# Tuning a minibinder against phage P2 GpU

The target is a phage P2 GpU protein from Eubacteriales, and the sequence used here may represent a single domain of it.

Target sequence: MAIGNWGTDVVFSVSDQRVLTFSDMNHTVGSSWAMHSRMGLKDQTEYLRPNLQKLTFTITLDCNYGVRPRAILDMLARHAERGDVYAFVVGGKRVGRYRWRITDLSEAWEVVYNRGELARAKVNVTMEEYI

The site combines a strand region, Ile102 to Val112, with a helical stretch from Arg70 to Glu81 and a short segment from Tyr113 to Leu118. It offers a mix of charged and hydrophobic side chains.

The starting design is a 93-residue minibinder: SEFDYGLSKEQTKALVKALLVLLEQGYVAFQKIKKNEKGVYVKYITDKNGKKVEKVEFPSLDELLAFNDGFFDILEKGYSKEEIEEKLKELNQ

Predicted complex (target, then binder):
């Protein structure tokens, strides 16, 4: 059962039968402030603007569960290179008010060799709000 | 040759070295597909101790993805460590 998506091509699940799970999701919301120094007193601050929101998470791709990790990584990498923008949905609800783009994608392939090769990819994804 | 995945000689050497790390240590990791400031993709090959044993660059995403494909295709063919060592010797000539 899918619990979220980013566009139609990227679908997430938390099922034990699924290897397309995401974890360590961090949603960053903040603002920019100016700092004004004063002689002999604490600094004063001035609100400037809200920041574009950021979203980070990790996807684990494991070939033992019928997932094709290379194909998924290739697809994510091409979305990132093209600058594709989609809404991010979790539990049927949009994350934030706007769409999201991948701004950083890193992979770590872990291959353990012992008669039966284990190939697992951990993909760290950073997305930024697109308005 | 049988290791022809459209990669440069330096990229092919890095691929072969990654295979040797796996066959010697039972573990290898690849890091990053982020473009650097010069528009080049960089991948690091890391051993089981976290040591970056190789750095390899890819001018295009296609070459970076071909590296991944070549690594796993060759691994699936079941070459011995000695066969892979011989290939590295050939590439160093």
């Amino acid at each position: 059962m899918a619990i979220g998506n980013w566009g139609t091509d990227v679908v997430f699940s938390v099922s034990d039968q699924r290897v397309l799970t995401f974890s360590d999701m961090n949603h960053t919301v903040g603002s920019s402030w100016a700092m004004h120094s004063r002689m002999g007193l604490k600094d004063q601050t001035e609100y400037l603007r809200p920041n574009l929101q950021k979203l980070t998470f990790t996807i684990t791709l494991d070939c033992n569960y019928g997932v094709r990790p290379r194909a998924i990584l290739d697809m994510l990498a091409r979305h990132a290179e093209r600058g594709d923008v989609y809404a991010f949905v979790v539990g049927g609800k949009r994350v934030g008010r706007y769409r999201w783009r991948i701004t950083d994608l890193s992979e770590a392939w872990e291959v353990v060799y012992n008669r039966g090769e284990l190939a697992r990819a951990k993909v760290n994804v950073t997305m930024e709000e697109y308005i | 040759s049988e290791f022809d995945y459209g990669l440069s000689k330096e990229q092919t050497k890095a691929l072969v070295k990654a295979l040797l790390v796996l066959l010697e240590q039972g573990y290898v990791a690849f890091q990053k597909i982020k473009k650097n400031e010069k528009g080049v993709y960089v991948k690091y090959i890391t051993d089981k101790n976290g040591k970056k044993v190789e750095k390899v660059e890819f001018p295009s995403l296609d070459e970076l993805l071909a590296f991944n494909d070549g690594f796993f295709d060759i691994l699936e063919k079941g070459y011995s460590k000695e066969e892979i060592e011989e290939k590295l010797k050939e590439l160093n000539q």

All structures and outcomes here are computed, with no experimental confirmation. Each design makes one swap in the best binder so far, called the template. The first template is the starting design, which has no reliable predicted placement on the target.

## Design 1: Leu75 to Glu

If Leu75 is swapped to Glu, predicted binding is poorer. The position lies in the binder's second helix. Neither version docks convincingly, so contacts cannot explain the difference.

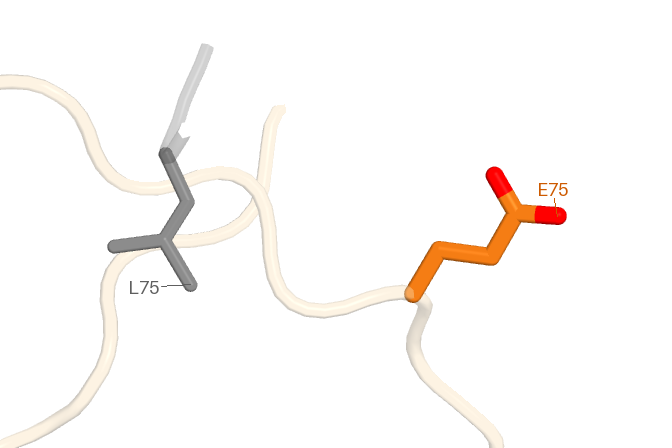
Leu75 to Glu, with the old binder laid onto the new pose, the old side chain gray and the new one orange; target residues, blue in close-ups, are too distant to appear. In every panel, a dashed line is a polar contact in that particular model; the description keeps to bonds found in a majority of the models.

## Design 2: Lys32 to Ser

Were the binder to take on Lys32 to Ser, the expected result would be a large improvement in binding. The binder now settles into a defined position. Ser32, in its first strand, rests against target Glu107 and makes both a backbone-to-backbone hydrogen bond and a further hydrogen bond with it. A small side chain may let the strands approach more easily than a long lysine does. This design becomes the template.

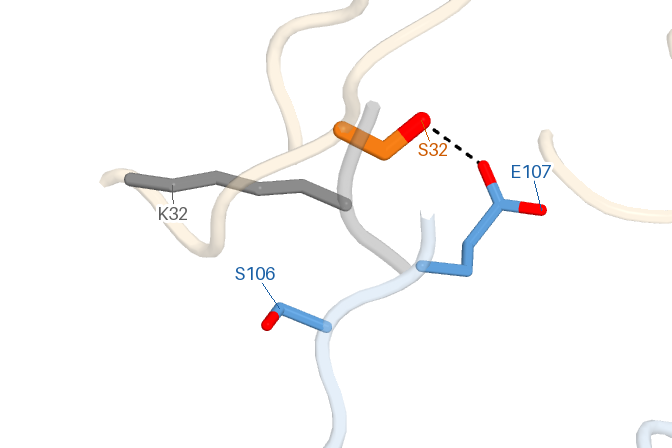
Lys32 to Ser, beside target Ser106 and Glu107.

## Design 3: Phe30 to Leu

Predicted binding under Phe30 to Leu is severely impaired. In the first strand, Phe30 pairs its backbone with target Trp109 and packs against that residue. With leucine, the binder has no dependable placement. Leucine can make the same backbone bonds, so the broad aromatic ring is probably what is missed.

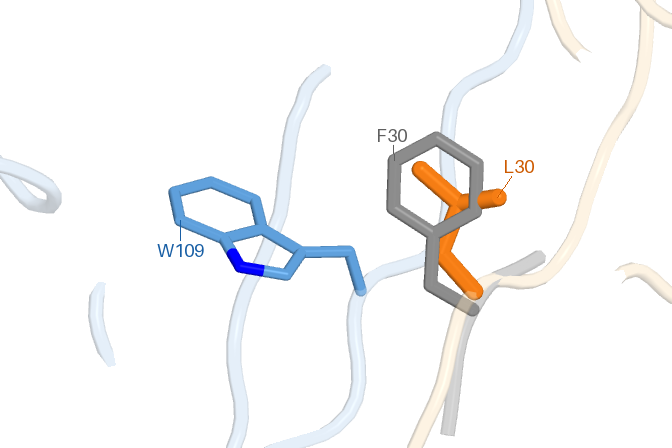
Phe30 to Leu, with the variant laid onto the template's pose beside target Trp109.

## Design 4: Gln31 to Val

The expected effect of Gln31 to Val on affinity is strongly detrimental. This first-strand glutamine only brushes target Glu107 and Ala108, yet docking becomes uncertain with valine. Such light contacts do not explain so large a loss.

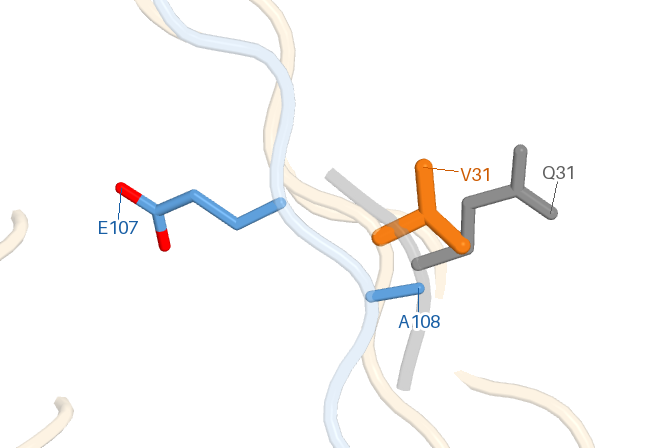
Gln31 to Val, near target Glu107 and Ala108.

## Design 5: Phe71 to Tyr

Incorporating Phe71 to Tyr is predicted to reduce affinity sharply. Phe71 reaches from the second helix to target Val111, while the tyrosine variant finds no clear fit. Tyrosine adds just a hydroxyl, which suggests that this hydrophobic contact has little tolerance for extra length or polarity.

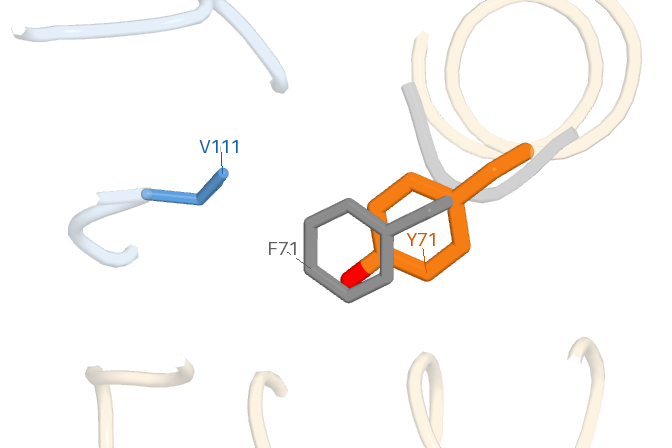
Phe71 to Tyr, next to target Val111.

## Design 6: Asp69 to Phe

If Asp69 becomes Phe, binding is expected to be far poorer. Asp69, in the second helix, forms a salt bridge and a backbone hydrogen bond with target Arg70, despite the like charge of target Asp74 nearby. Phenylalanine cannot pair with arginine's charge in the same way, which may be why the complex is no longer well defined.

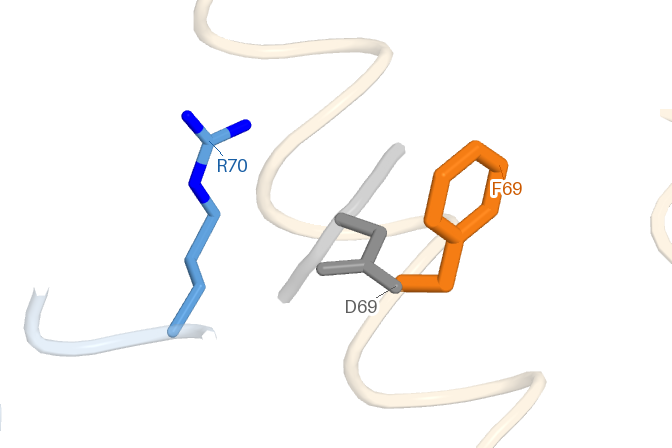
Asp69 to Phe, beside target Arg70.

## Design 7: Glu76 to Arg

Swapping Glu76 to Arg would bring a large predicted loss of binding. Glu76 sits in the second helix and only grazes target Arg70. With arginine, the binder cannot be placed reliably. Repulsion between the two positive side chains is plausible, though the original contact is thin evidence.

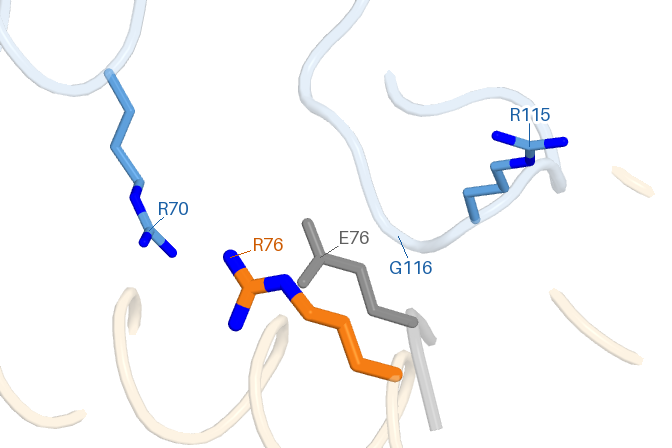
Glu76 to Arg, with target Arg70, Arg115 and Gly116.

## Design 8: Phe71 to Ile

Modelled binding under Phe71 to Ile is greatly impaired. The template's ring leans on target Val111, whereas isoleucine leaves the docking unresolved. Isoleucine is hydrophobic too, so this helix position seems to depend on shape as well as oiliness.

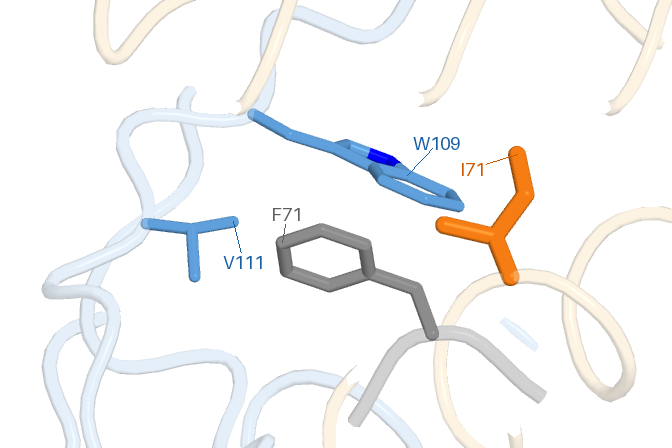
Phe71 to Ile, near target Trp109 and Val111.

## Design 9: Asn68 to His

The computed effect of Asn68 to His on affinity is highly detrimental. Asn68 hydrogen-bonds from the second helix to target Glu107, and the histidine variant has no trustworthy placement. Histidine can also form hydrogen bonds, but its rigid ring may fit this space poorly.

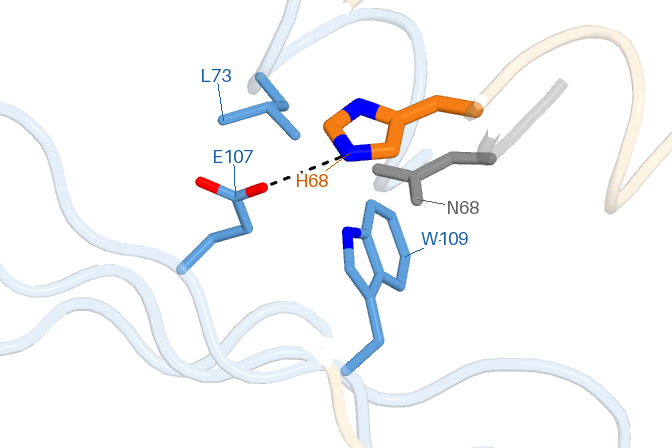
Asn68 to His, among target Leu73, Glu107 and Trp109.

## Design 10: Tyr27 to Phe

Incorporating Tyr27 to Phe is expected to reduce affinity. Tyr27, in the first strand, hydrogen-bonds to target Glu110. Phenylalanine lacks the hydroxyl and lies against target Val112 instead, while binder Asp69 loses its backbone hydrogen bond to target Arg70. The new packing apparently does not repay those polar losses.

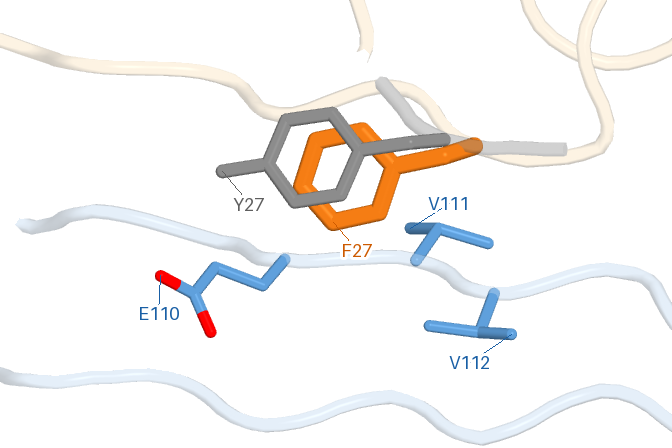
Tyr27 to Phe, alongside target Glu110, Val111 and Val112.

## Design 11: Phe71 to Ser

If Phe71 is replaced by Ser, predicted binding is much poorer. Small, polar serine offers little to cover target Val111, and no convincing complex emerges. Together with tyrosine and isoleucine, it points to a close match between this spot and phenylalanine's nonpolar ring.

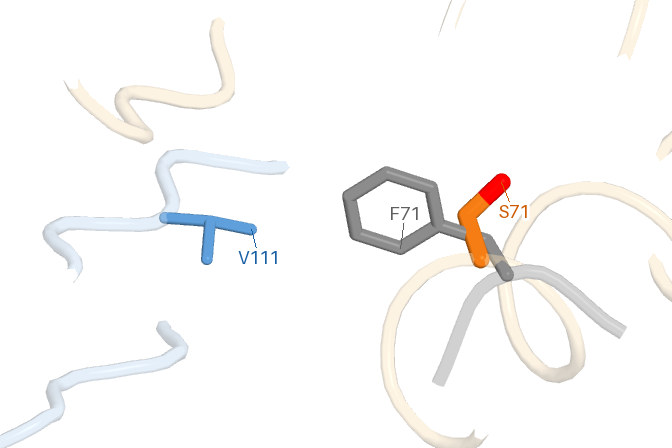
Phe71 to Ser, with the variant laid onto the template's pose beside target Val111.

## Design 12: Lys43 to Ile

Were the binder to take on Lys43 to Ile, the predicted result would be a steep loss of binding. Lys43 forms a salt bridge from the second strand to target Glu107, and with isoleucine the binder's position becomes doubtful. Removing a positive charge near that glutamate may contribute, as may adding a branched hydrophobic group.

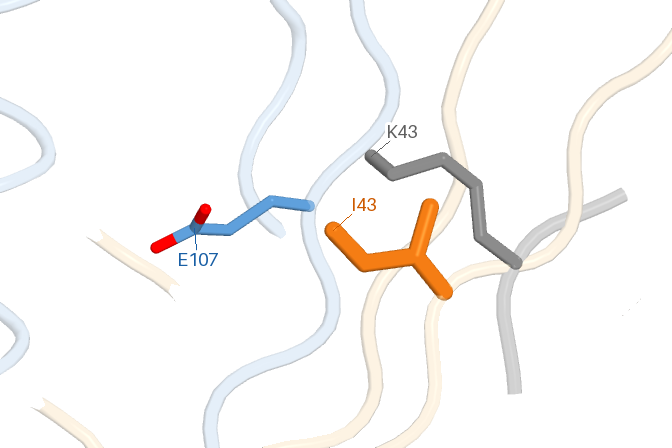
Lys43 to Ile, near target Glu107.

## Design 13: Asn68 to Glu

Predicted binding under Asn68 to Glu is improved. The hydrogen bond to target Glu107 gives way to a close like charge, but Glu68 now packs against target Trp109. Binder Leu22, Tyr27 and Phe30 also gain packing with target Val112, Glu110 and Val111, respectively.

There are costs. Target Glu107 loses its extra hydrogen bond with Ser32 and its salt bridge with Lys43, and binder Leu65 leaves target Leu73. The added packing seems to outweigh all this, and the design becomes the template, carrying Ser32 and Glu68.

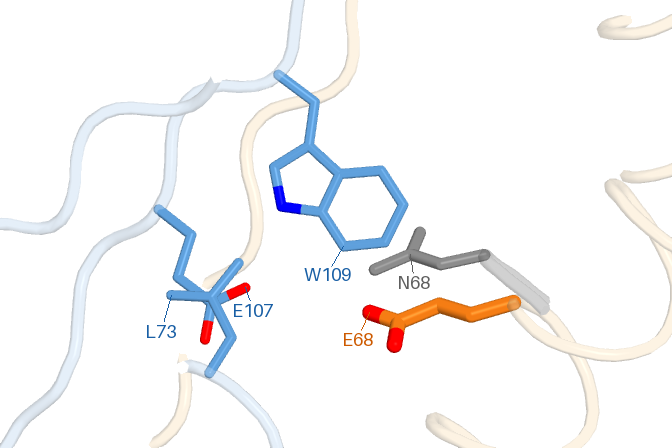
Asn68 to Glu, among target Leu73, Glu107 and Trp109.

## Design 14: Phe72 to Asn

The expected effect of Phe72 to Asn on affinity is severely detrimental. From the second helix, Phe72 nestles among target Arg70, Trp109, Val111, Glu117 and Leu118. The asparagine variant fails to dock clearly, probably because a small amide cannot fill the space or replace the ring's nonpolar surface.

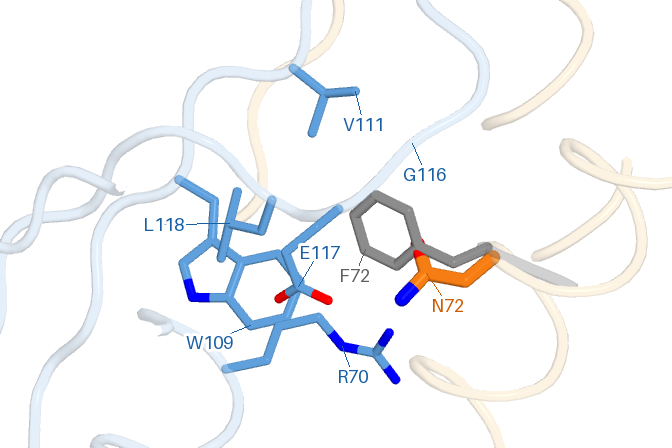
Phe72 to Asn, with the variant laid onto the template's pose among target Arg70, Trp109, Val111, Gly116, Glu117 and Leu118.

## Design 15: Val28 to Ala

Incorporating Val28 to Ala is predicted to reduce affinity greatly. Val28, in the first strand, both pairs its backbone with target Val111 and packs against it. Alanine leaves the placement uncertain. It has less hydrophobic surface and a weaker preference for strands, and either could matter.

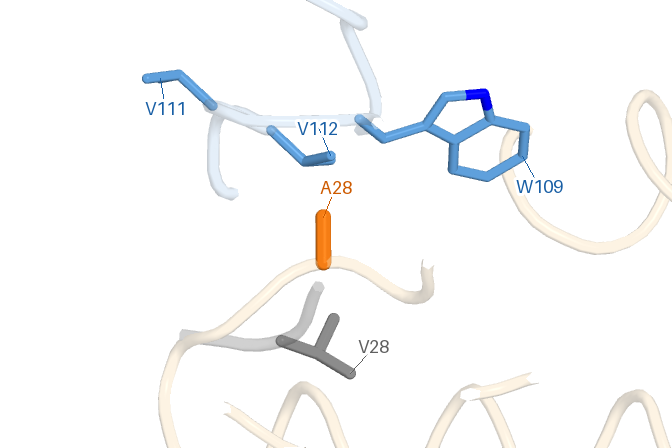
Val28 to Ala, with target Trp109, Val111 and Val112.

## Design 16: Glu37 to Gly

If Glu37 becomes Gly, binding is expected to be comparable. This loop glutamate forms a salt bridge with target Arg101, while glycine merely skims target Thr103. Elsewhere, binder Asp69 comes near the like-charged target Asp74, and Ser32 stops packing against target Glu107. The loop's salt bridge appears to add little, and the template keeps Glu37.

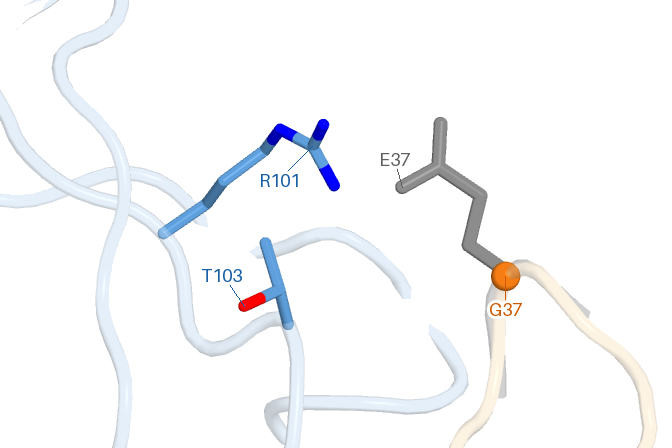
Glu37 to Gly, near target Arg101 and Thr103.

## Design 17: Lys34 to Tyr

Swapping Lys34 to Tyr would cause a large loss of modelled binding. Lys34, in the first strand, pairs its backbone with target Leu105, packs against Leu105 and Glu107, and forms a salt bridge with the latter. Tyrosine keeps the pairing and packing and also reaches target Ala77, but trades the salt bridge for a hydrogen bond.

Binder Gln31 also loses hydrogen bonds to target Ser106 and the Glu107 backbone, and binder Ile33 comes off Ser106. Both the missing charge and the disturbed neighbours may be responsible.

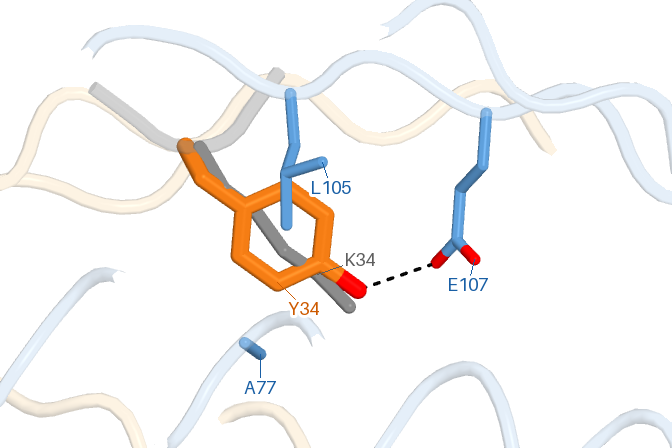
Lys34 to Tyr, with target Ala77, Leu105 and Glu107.

## Design 18: Lys34 to Asn

Predicted binding under Lys34 to Asn is heavily impaired. Short, neutral asparagine cannot reproduce the salt bridge to target Glu107, and the variant has no settled position. With both neutral replacements faring badly, a long, positive side chain looks valuable here.

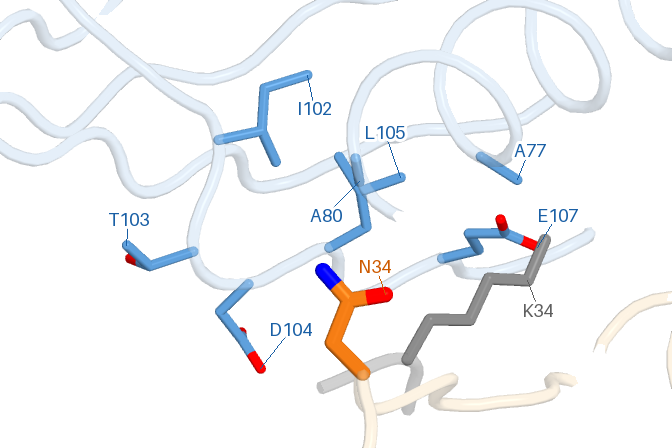
Lys34 to Asn, with target Ala77, Ala80, Ile102 through Leu105, and Glu107.

## Design 19: Val53 to Lys

The predicted effect of Val53 to Lys on affinity is beneficial. Neither residue makes lasting contact with the target from this position in the third strand, so the effect is presumably indirect.

Binder Lys35 gains packing with target Ala80 and Thr103 and a backbone pairing with target Leu105. Meanwhile, binder Gln31 loses its hydrogen bonds to target Ser106 and Glu107, and Ser32 loses its packing on that glutamate. The contacts do not reveal how the swap causes this shift. Lys53 is kept.

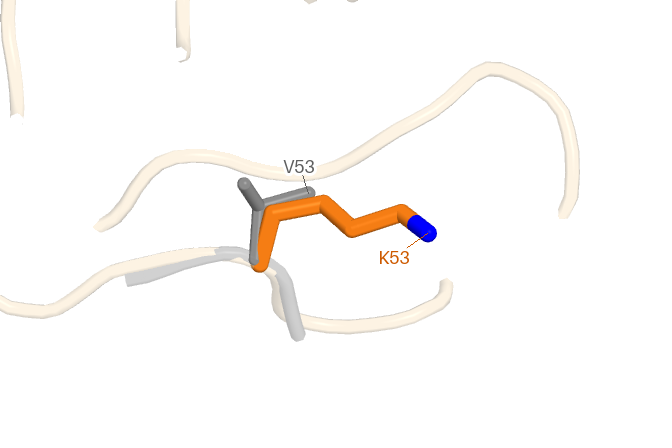
Val53 to Lys, with no target residue close enough to be drawn.

## What this target wants from a binder

Design 19 is the best overall. It combines Lys32 to Ser, Asn68 to Glu and Val53 to Lys, and has a confidently modelled interface and far better predicted binding than the start.

Final sequence: SEFDYGLSKEQTKALVKALLVLLEQGYVAFQSIKKNEKGVYVKYITDKNGKKKEKVEFPSLDELLAFEDGFFDILEKGYSKEEIEEKLKELNQ

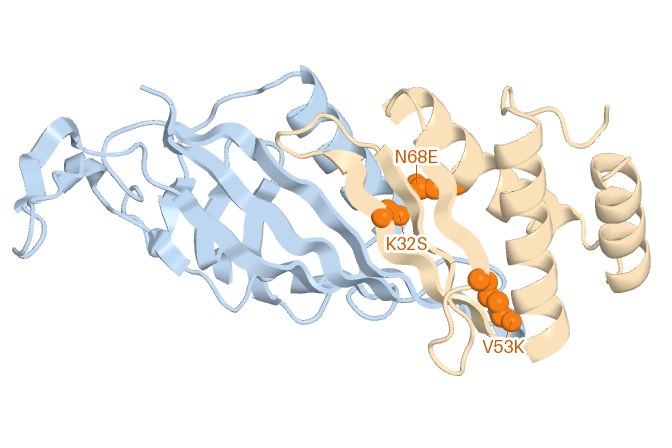
The final complex, with the target pale blue, the binder pale orange and the side chains that differ from the start as orange spheres.

The predictions favor a binder strand that pairs with the target's strand. Binder Val28, Phe30, Ser32 and Lys34 make backbone hydrogen bonds to target Val111, Trp109, Glu107 and Leu105, respectively, with binder Gly26 and Lys35 extending the pairing at either end. Along this strand, the preferred side chains are a hydroxyl-bearing ring at 27, a branched hydrophobe at 28, an aromatic ring at 30, glutamine at 31, a small serine at 32 and a long positive chain at 34.

In the binder's second helix, the predictions favor phenylalanines at 71 and 72 over the hydrophobic patch around target Val111, glutamate at 68 against target Trp109, and an acidic residue at 69 for target Arg70. Binder Leu22 and Leu23 add packing around target Tyr113, and binder Asp62 forms a salt bridge with target Arg78, though no swap tests these positions.

The predictions disfavor shrinking or reshaping the hydrophobic anchors, removing the charge at binder positions 34, 43 or 69, and reversing it at 76. They also favor judging the interface as a whole, since a loop salt bridge can be dispensable, a nearby like charge can be tolerated, and a residue with no steady target contact can still make a difference.